# Editing a minibinder against an OmpH family protein

The target is an OmpH family outer membrane protein from Thiothrix lacustris.

Target sequence: MTDDEKFARVDMRRINEASLVFHDIEVQVNHLFKELAIRLDTKAKDLMKTEKKLEKKAKIMDAAALVAEVNLLNHQKQEIQEELKIDRQRLEKAYVDARSVMNRKITEVIETIAIKEGYSAVFEVSALVSDERDDITDDVIRQMNDIVTSYKIDY

Starting binder: LARELADAEAERQDRERFRASFRPFAEPAFAKLRASFSELSAREIEAQGGDPDEYWRRLLDDIFDDD

Every structure and binding effect described here is a computed prediction, not a measurement.

## 1. Ala10, Arg57 and Asp65

Does the binder bind better with glutamine in place of both Ala10 and Arg57, and glutamate in place of Asp65? Only Asp65, in the tail, has a steady contact, a backbone hydrogen bond with target Lys85.

Yes, predicted binding is better, and this becomes the current lead. Glu65 makes a backbone hydrogen bond with target Arg88, Gln10 grazes the target, and Gln57 stays clear. Binder Asp62 and Asp67 gain contacts with target Lys85, while Asp66 loses its salt bridge to Arg88. The rearranged tail may explain the gain, though no edit is isolated.

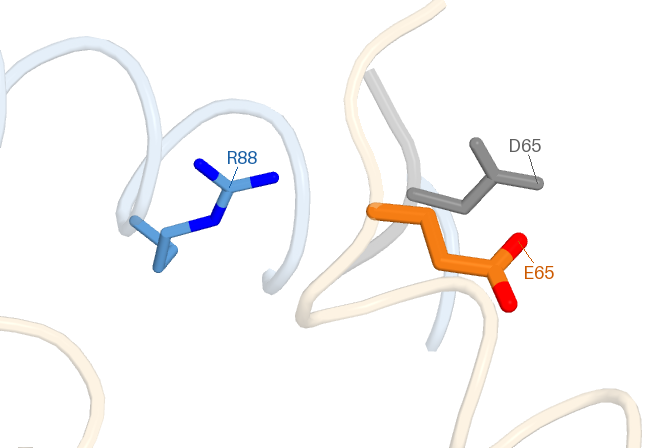
Glutamate (orange) in place of Asp65 (gray), with target Arg88 (blue). Only one of the repeated predictions is pictured each time, with dashes for its possible hydrogen bonds; the text counts only contacts that most of the models share.

## 2. Phe18, Phe25 and Phe64

Is it beneficial to put tyrosine in place of Phe18, alanine in place of Phe25 and isoleucine in place of Phe64? In helix 1, Phe18 nestles among target residues including Phe33, Leu91 and Tyr95, and Phe25 also meets Phe33. Phe64 skims target Arg88.

No, the prediction is strongly detrimental. No reliable complex emerges, so lost nonpolar packing is only a guess at the cause.

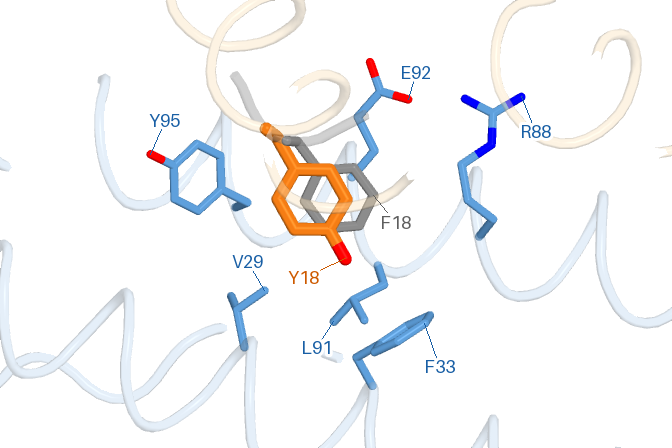
Tyrosine in place of Phe18, with target Phe33, Leu91 and Tyr95.

## 3. Arg17, Phe18 and Asp62

What happens with leucine in place of Arg17, tyrosine in place of Phe18 and proline in place of Asp62? Arg17 lies near the target's like-charged Arg99, Phe18 covers the patch around target Leu91, and Asp62 bonds to target Gln81 and Lys85.

Predicted binding deteriorates sharply. Tyr18 keeps the ring's contacts and adds a hydrogen bond to target Arg88's backbone, but Leu17 and Pro62 hardly reach the target. Proline is a plausible culprit, since it removes a salt bridge and can disrupt helix 3.

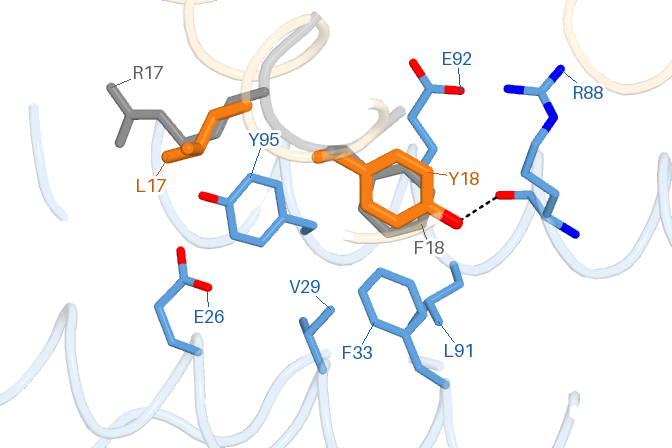
Tyrosine in place of Phe18 and leucine in place of Arg17, with target Glu26, Arg88 and Tyr95.

## 4. Arg17, Phe37 and Trp56

Is binding diminished with asparagine in place of Arg17, tryptophan in place of Phe37 and glutamate in place of Trp56? Arg17 neighbours target Arg99, the loop's Phe37 rests on target Glu51, Leu73 and Lys77, and Trp56 also leans on Lys77.

Yes, predicted binding is diminished. Trp37 still packs against the target, but Asn17 and Glu56 make no lasting contact, and helix 3 loses hydrogen bonds to target Gln81 and Lys85. Removing Trp56 may loosen that helix.

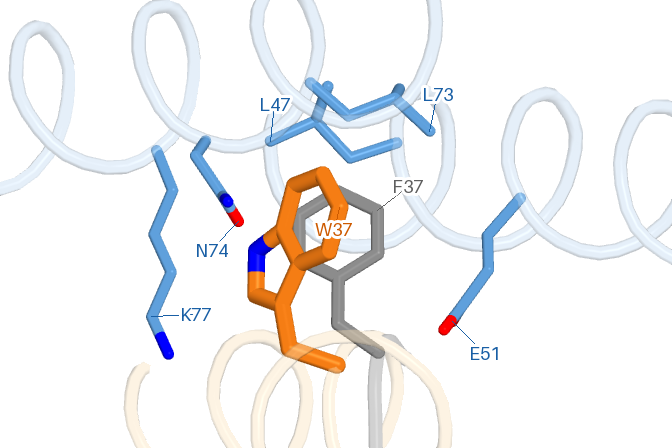
Tryptophan in place of Phe37, with target Leu47, Leu73 and Lys77.

## 5. Phe25, Ala29 and Leu40

Is binding better with isoleucine in place of Phe25, phenylalanine in place of Ala29 and proline in place of the binder's Leu40? These touch the target's Phe33, Leu40 and Glu55, respectively.

Yes, it is predicted to be better, and all three edits join the current lead. Phe29 spans target Leu40, Lys43, Ala44, Ile80 and Leu84. Ile25 still meets target Phe33, and Pro40 meets target Val70. The new ring probably fills a largely nonpolar space that alanine leaves open, although its companions may share the credit.

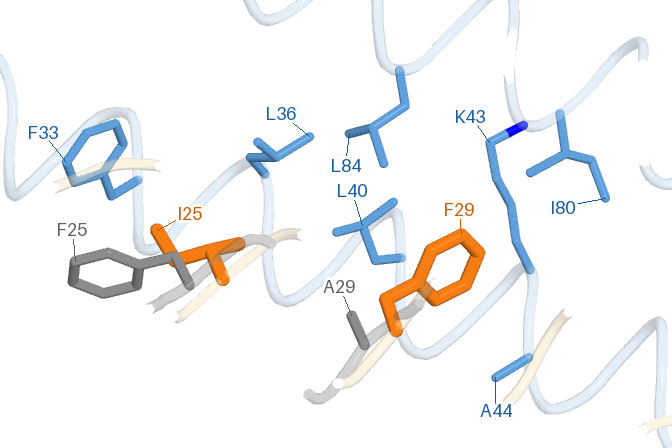
Phenylalanine in place of Ala29 and isoleucine in place of Phe25, with target Phe33, Leu40, Ile80 and Leu84.

## 6. Lys32, Phe37 and Ser41

Does it help to have arginine in place of Lys32, valine in place of Phe37 and methionine in place of Ser41? Lys32 makes only glancing contact, Phe37 now covers target Glu51, Leu54, Glu55, Val70 and Leu73, and Ser41 hydrogen-bonds to target Asn74.

No, the computed effect is very detrimental. Arg32 pairs with target Asp41 and Met41 trades hydrogen bonds for packing, but Val37 scarcely makes contact. Valine seems unable to replace the ring's broad surface.

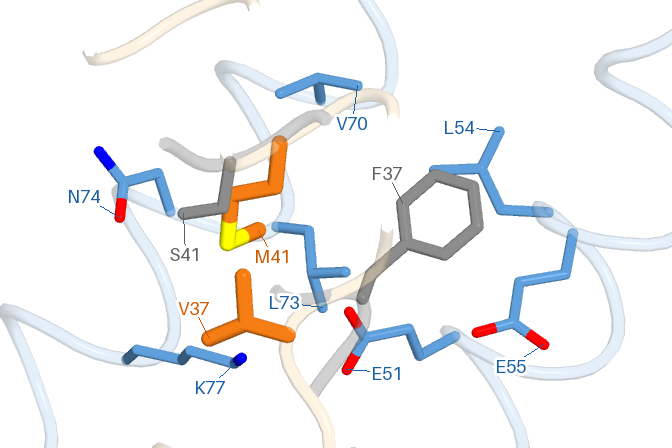
Methionine in place of Ser41 and valine in place of Phe37, with target Glu51, Leu73 and Asn74.

## 7. Phe18, Arg19 and Lys32

How does binding respond to lysine in place of Phe18, histidine in place of Arg19 and methionine in place of Lys32? Phe18 lies against target Phe33 and Leu91, Arg19 forms a salt bridge with target Glu92, and Lys32 brushes target Ala44 and Leu47.

It is expected to deteriorate greatly, and the binder cannot be placed with confidence. Putting a charge on a greasy patch while removing a salt bridge is probably costly.

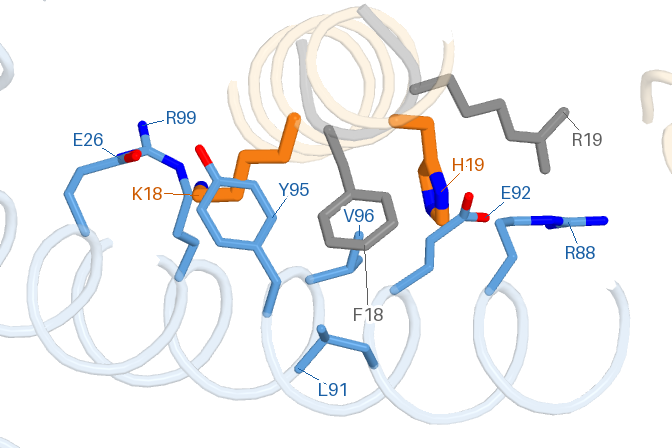
Lysine in place of Phe18 and histidine in place of Arg19, overlaid on the earlier pose with target Leu91, Glu92 and Tyr95.

## 8. Phe18, Phe22 and Phe64

Is binding reduced with isoleucine in place of Phe18, leucine in place of Phe22 and tyrosine in place of Phe64? Phe18 and Phe22 share target Phe33 and Arg88, with Phe22 also reaching target Leu36 and Leu84. Phe64 only grazes Arg88.

Yes, predicted binding is much reduced, with no dependable bound structure. Both helix 1 replacements are hydrophobic, which suggests that ring size and shape matter too.

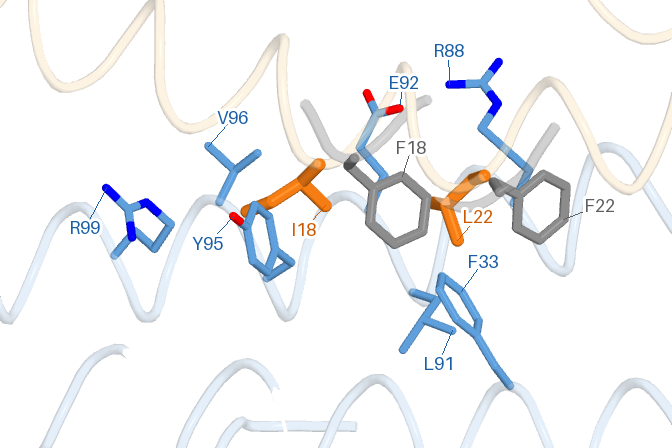
Isoleucine in place of Phe18 and leucine in place of Phe22, overlaid on the earlier pose with target Phe33, Arg88 and Leu91.

## 9. Glu11, Leu33 and Ser36

Does the binder do better with valine in place of Glu11 and asparagine in place of both Leu33 and Ser36? Glu11 touches target Val96, Leu33 target Lys77 and Ile80, and Ser36 target Leu47 and Lys77.

No, modelled binding is far worse. Val11 keeps its contact, but Asn33 moves to target Ala44 and Asn36 hardly engages. The whole binder shifts, taking Phe18 off target Phe33. A polar residue at position 33 probably suits target Ile80 poorly.

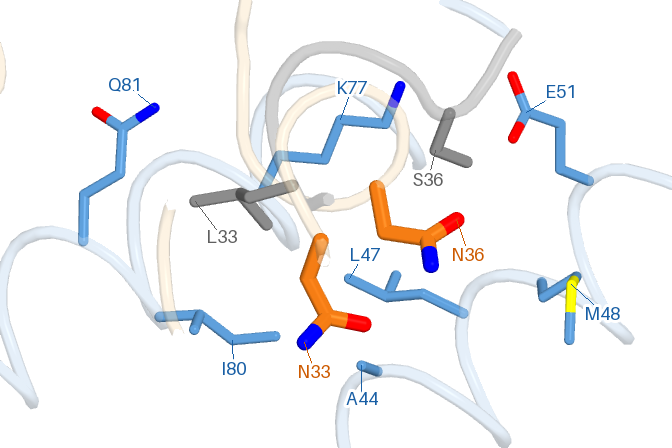
Asparagine in place of Ser36 and Leu33, with target Ala44, Leu47, Lys77 and Ile80.

## 10. Arg19, Leu33 and Arg34

Is there a benefit to glutamine in place of Arg19, histidine in place of Leu33 and leucine in place of Arg34? Arg19 pairs with target Glu92, while Leu33 and Arg34 make backbone hydrogen bonds with target Lys77.

No, the predicted harm is large. The binder shifts again: Gln19 keeps only a hydrogen bond to Glu92, His33 bonds to target Asp41, and Leu34 makes little contact. This also suggests that nonpolar Leu33 helps seat the helix.

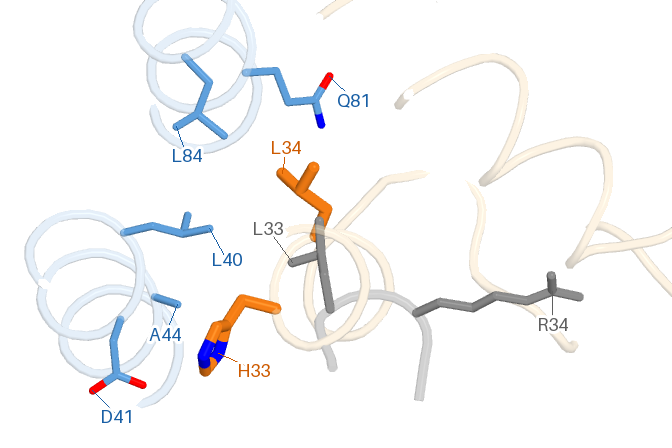
Histidine in place of Leu33 and leucine in place of Arg34, with target Asp41 and Gln81 and the old binder overlaid on the new pose.

## 11. Phe37, Ser41 and Asp67

What follows from tryptophan in place of Phe37, histidine in place of Ser41 and threonine in place of Asp67? Phe37 covers the patch around target Leu54, Ser41 bonds to target Asn74, and Asp67 to target Lys85 and Gln89.

Computed binding deteriorates. His41 finds hydrogen bonds to target Glu51 and Lys77, but Trp37 and Thr67 only brush the surface. The larger ring may fit poorly beside histidine, and the lost tail salt bridge could add to the cost.

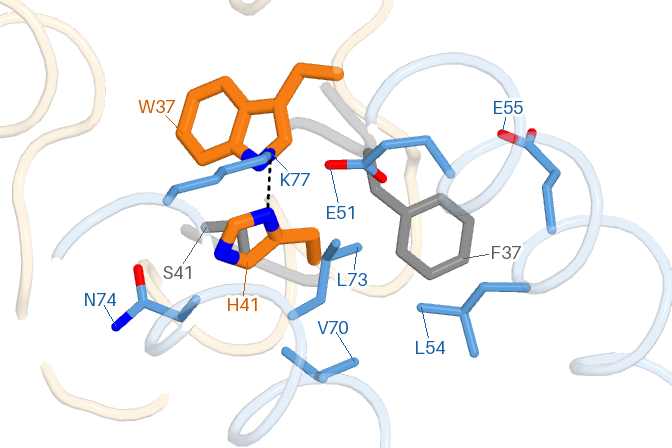
Histidine in place of Ser41 and tryptophan in place of Phe37, with target Glu51, Asn74 and Lys77.

## 12. Arg15, Phe22 and Phe29

Is binding diminished with lysine in place of Arg15 and leucine in place of both Phe22 and Phe29? Arg15 forms a salt bridge with target Glu92, and both rings sit in the nonpolar stretch around target Leu84.

Yes, the predicted drop is large. Lys15 lacks the salt bridge, both leucines lose target Leu84, and the binder moves. The rings seem necessary to span the neighbouring target helices.

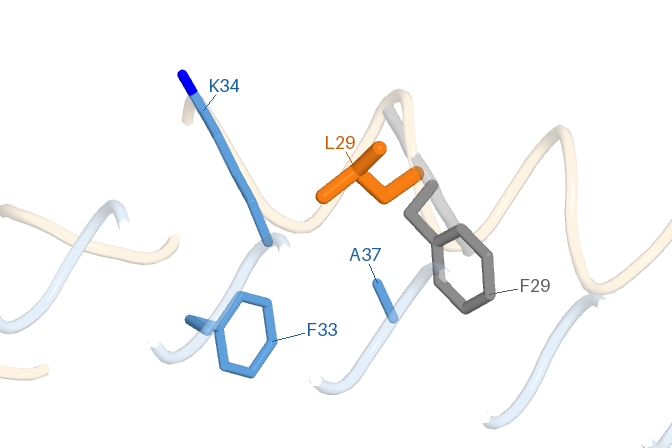
Leucine in place of Phe29, with target Phe33, Lys34 and Ala37 and the old binder overlaid on the new pose.

## 13. Phe29, Glu44 and Asp66

Is binding better with valine in place of Phe29, serine in place of Glu44 and valine in place of Asp66? Phe29 bridges target Leu40 and Ile80, Glu44 rests on target Val67 and Val70, and Asp66 lies near the target's like-charged Glu92.

No, it is predicted to be far worse. Val29 packs only against target Leu40 and Asp41, while Ser44 and Val66 have no steady partner. Lost packing apparently outweighs any relief from repulsion.

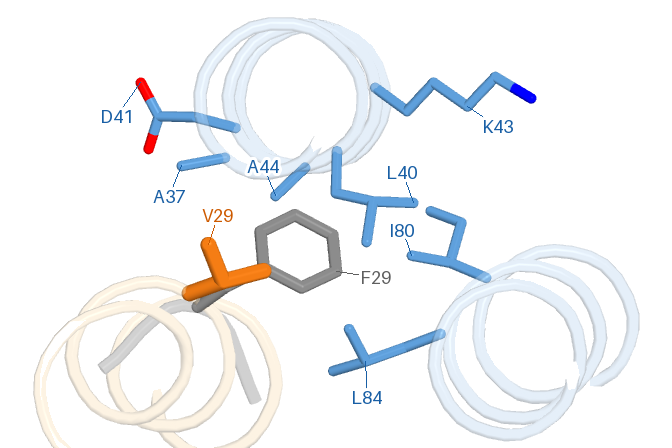
Valine in place of Phe29, with target Leu40, Asp41, Ile80 and Leu84.

## 14. Glu11, Asp62 and Asp66

Can arginine in place of Glu11, asparagine in place of Asp62 and histidine in place of Asp66 be called beneficial? Glu11 touches target Val96, Asp62 holds target Gln81 and Lys85, and Asp66 neighbours target Glu92.

No, they are predicted to be detrimental. Arg11 retains the Val96 contact, but Asn62 and His66 merely skim the target. Asparagine resembles aspartate without its charge, so the salt bridge to Lys85 probably matters.

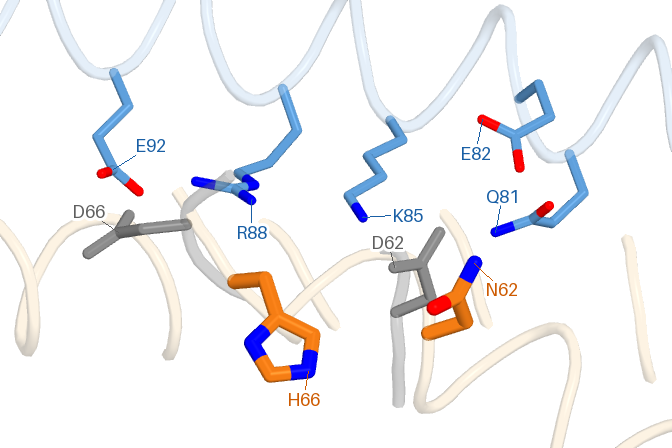
Asparagine in place of Asp62 and histidine in place of Asp66, with target Gln81, Lys85 and Arg88.

## 15. Asp14, Arg15 and Ser41

What happens with tyrosine in place of Asp14 and phenylalanine in place of both Arg15 and Ser41? Asp14 and Arg15 form salt bridges with target Arg99 and Glu92, respectively, and Ser41 bonds to target Asn74.

Predicted binding deteriorates steeply, leaving no trustworthy pose to inspect. Bulky rings presumably cannot stand in for these matched polar pairs.

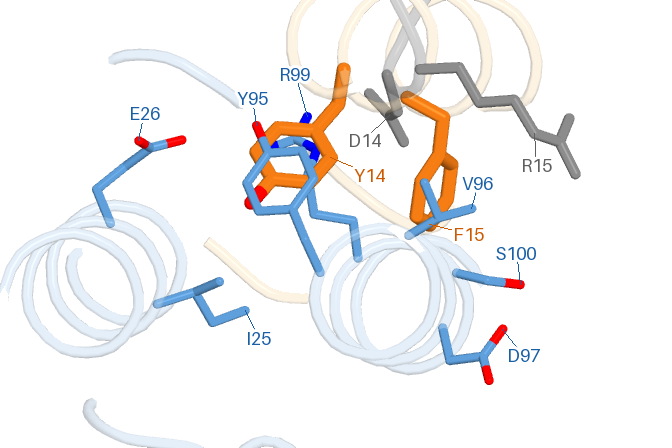
Phenylalanine in place of Arg15 and tyrosine in place of Asp14, overlaid on the earlier pose with target Tyr95, Val96 and Arg99.

## 16. Arg17, Phe29 and Phe30

Is binding weakened by phenylalanine in place of Arg17, leucine in place of Phe29 and tryptophan in place of Phe30? Arg17 grazes target Tyr95, Phe29 reaches target Ile80 and Leu84, and Phe30 lies on target Gln81.

Yes, modelled binding is weaker. Phe17 packs against Tyr95 and Trp30 keeps Gln81, but Leu29 meets only target Ala37 and Leu40. Again, a smaller side chain at position 29 seems unable to cross the gap.

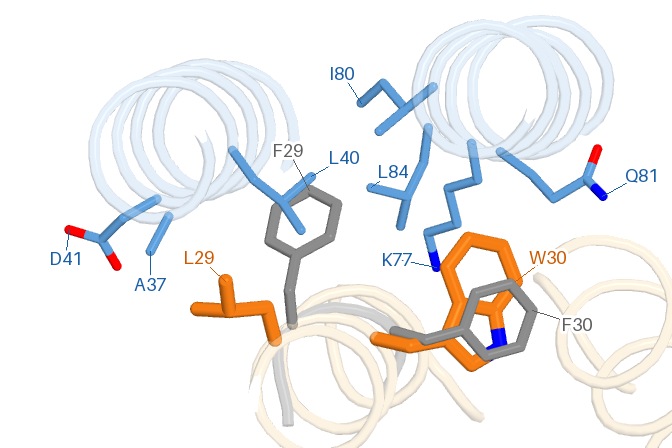
Leucine in place of Phe29 and tryptophan in place of Phe30, with target Leu40, Ile80 and Gln81.

## 17. Phe37, Ser41 and Phe64

Does binding benefit from leucine in place of Phe37, histidine in place of Ser41 and glutamine in place of Phe64? Phe37 sits against target Leu54, Val70 and Leu73, Ser41 bonds to target Asn74, and Phe64 brushes target Arg88.

No, the computed effect is highly detrimental. His41 bonds to target Glu51 and Asn74 and Gln64 stays peripheral, but Leu37 loses the nonpolar patch. New hydrogen bonds apparently cannot repay that loss.

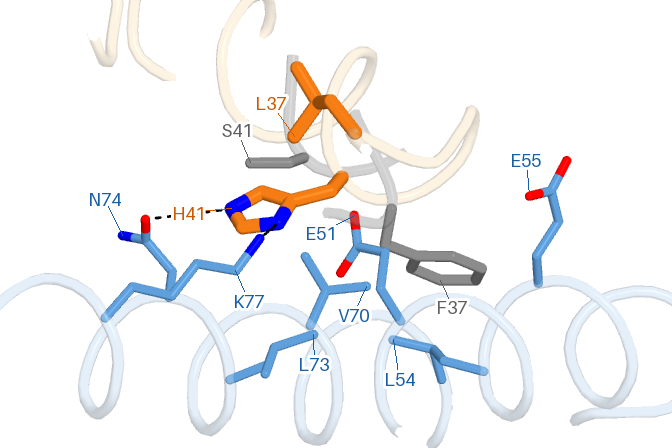
Histidine in place of Ser41 and leucine in place of Phe37, with target Glu51, Leu54 and Asn74.

## 18. Phe22, Phe37 and Glu44

Is binding diminished with leucine in place of Phe22, methionine in place of Phe37 and arginine in place of Glu44? The rings occupy the patches around target Leu84 and Leu54, respectively, and Glu44 touches target Val67 and Val70.

Yes, predicted binding is greatly diminished. The binder shifts, Leu22 keeps only target Phe33, and Met37 moves to target Ala44 and Met48. Arg44 gains a salt bridge with target Glu51, seemingly too little to offset losing both rings.

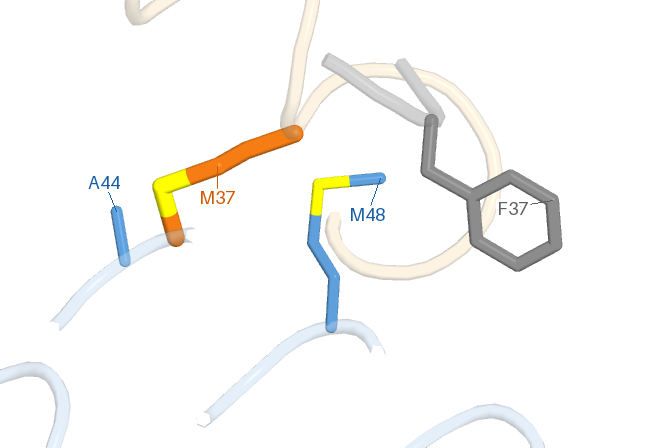
Methionine in place of Phe37, with target Ala44 and Met48 and the old binder overlaid on the new pose.

## What this target wants

The best design comes from step 5 and is predicted to bind far better than the start, with a confidently modelled interface. It carries Gln10, Gln57 and Glu65 from step 1, plus Ile25, Phe29 and Pro40.

Final binder: LARELADAEQERQDRERFRASFRPIAEPFFAKLRASFSEPSAREIEAQGGDPDEYWQRLLDDIFEDD

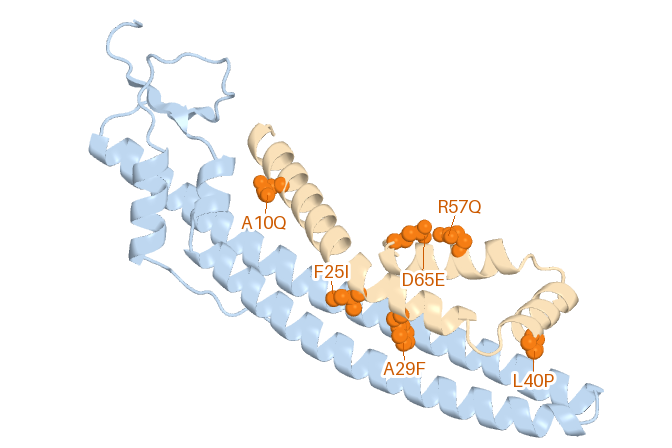
The final complex, with the target pale blue, the binder pale orange and side chains that differ from the start as orange spheres.

Because edits always come in groups, individual roles remain inferences. The predictions favor a row of phenylalanines along the target's helices: Phe18 against target Phe33, Leu91 and Tyr95, Phe22 against target Leu36 and Leu84, Phe29 between target Leu40 and Ile80, and Phe37 against target Leu54, Val70 and Leu73. They also favor nonpolar Leu33 beside target Ile80, while binder position 25 accepts isoleucine.

Around this core, the predictions favor matched polar partners: acidic Asp14 for target Arg99, basic Arg15 and Arg19 for target Glu92, small Ser41 for target Asn74, and acidic Asp62 and Asp67 for target Lys85.

They disfavor smaller or bulkier substitutes for the core rings, polar residues at binder position 33, large ones at 41 and loss of the charge at 62. In these models, new contacts elsewhere do not make up for lost core packing.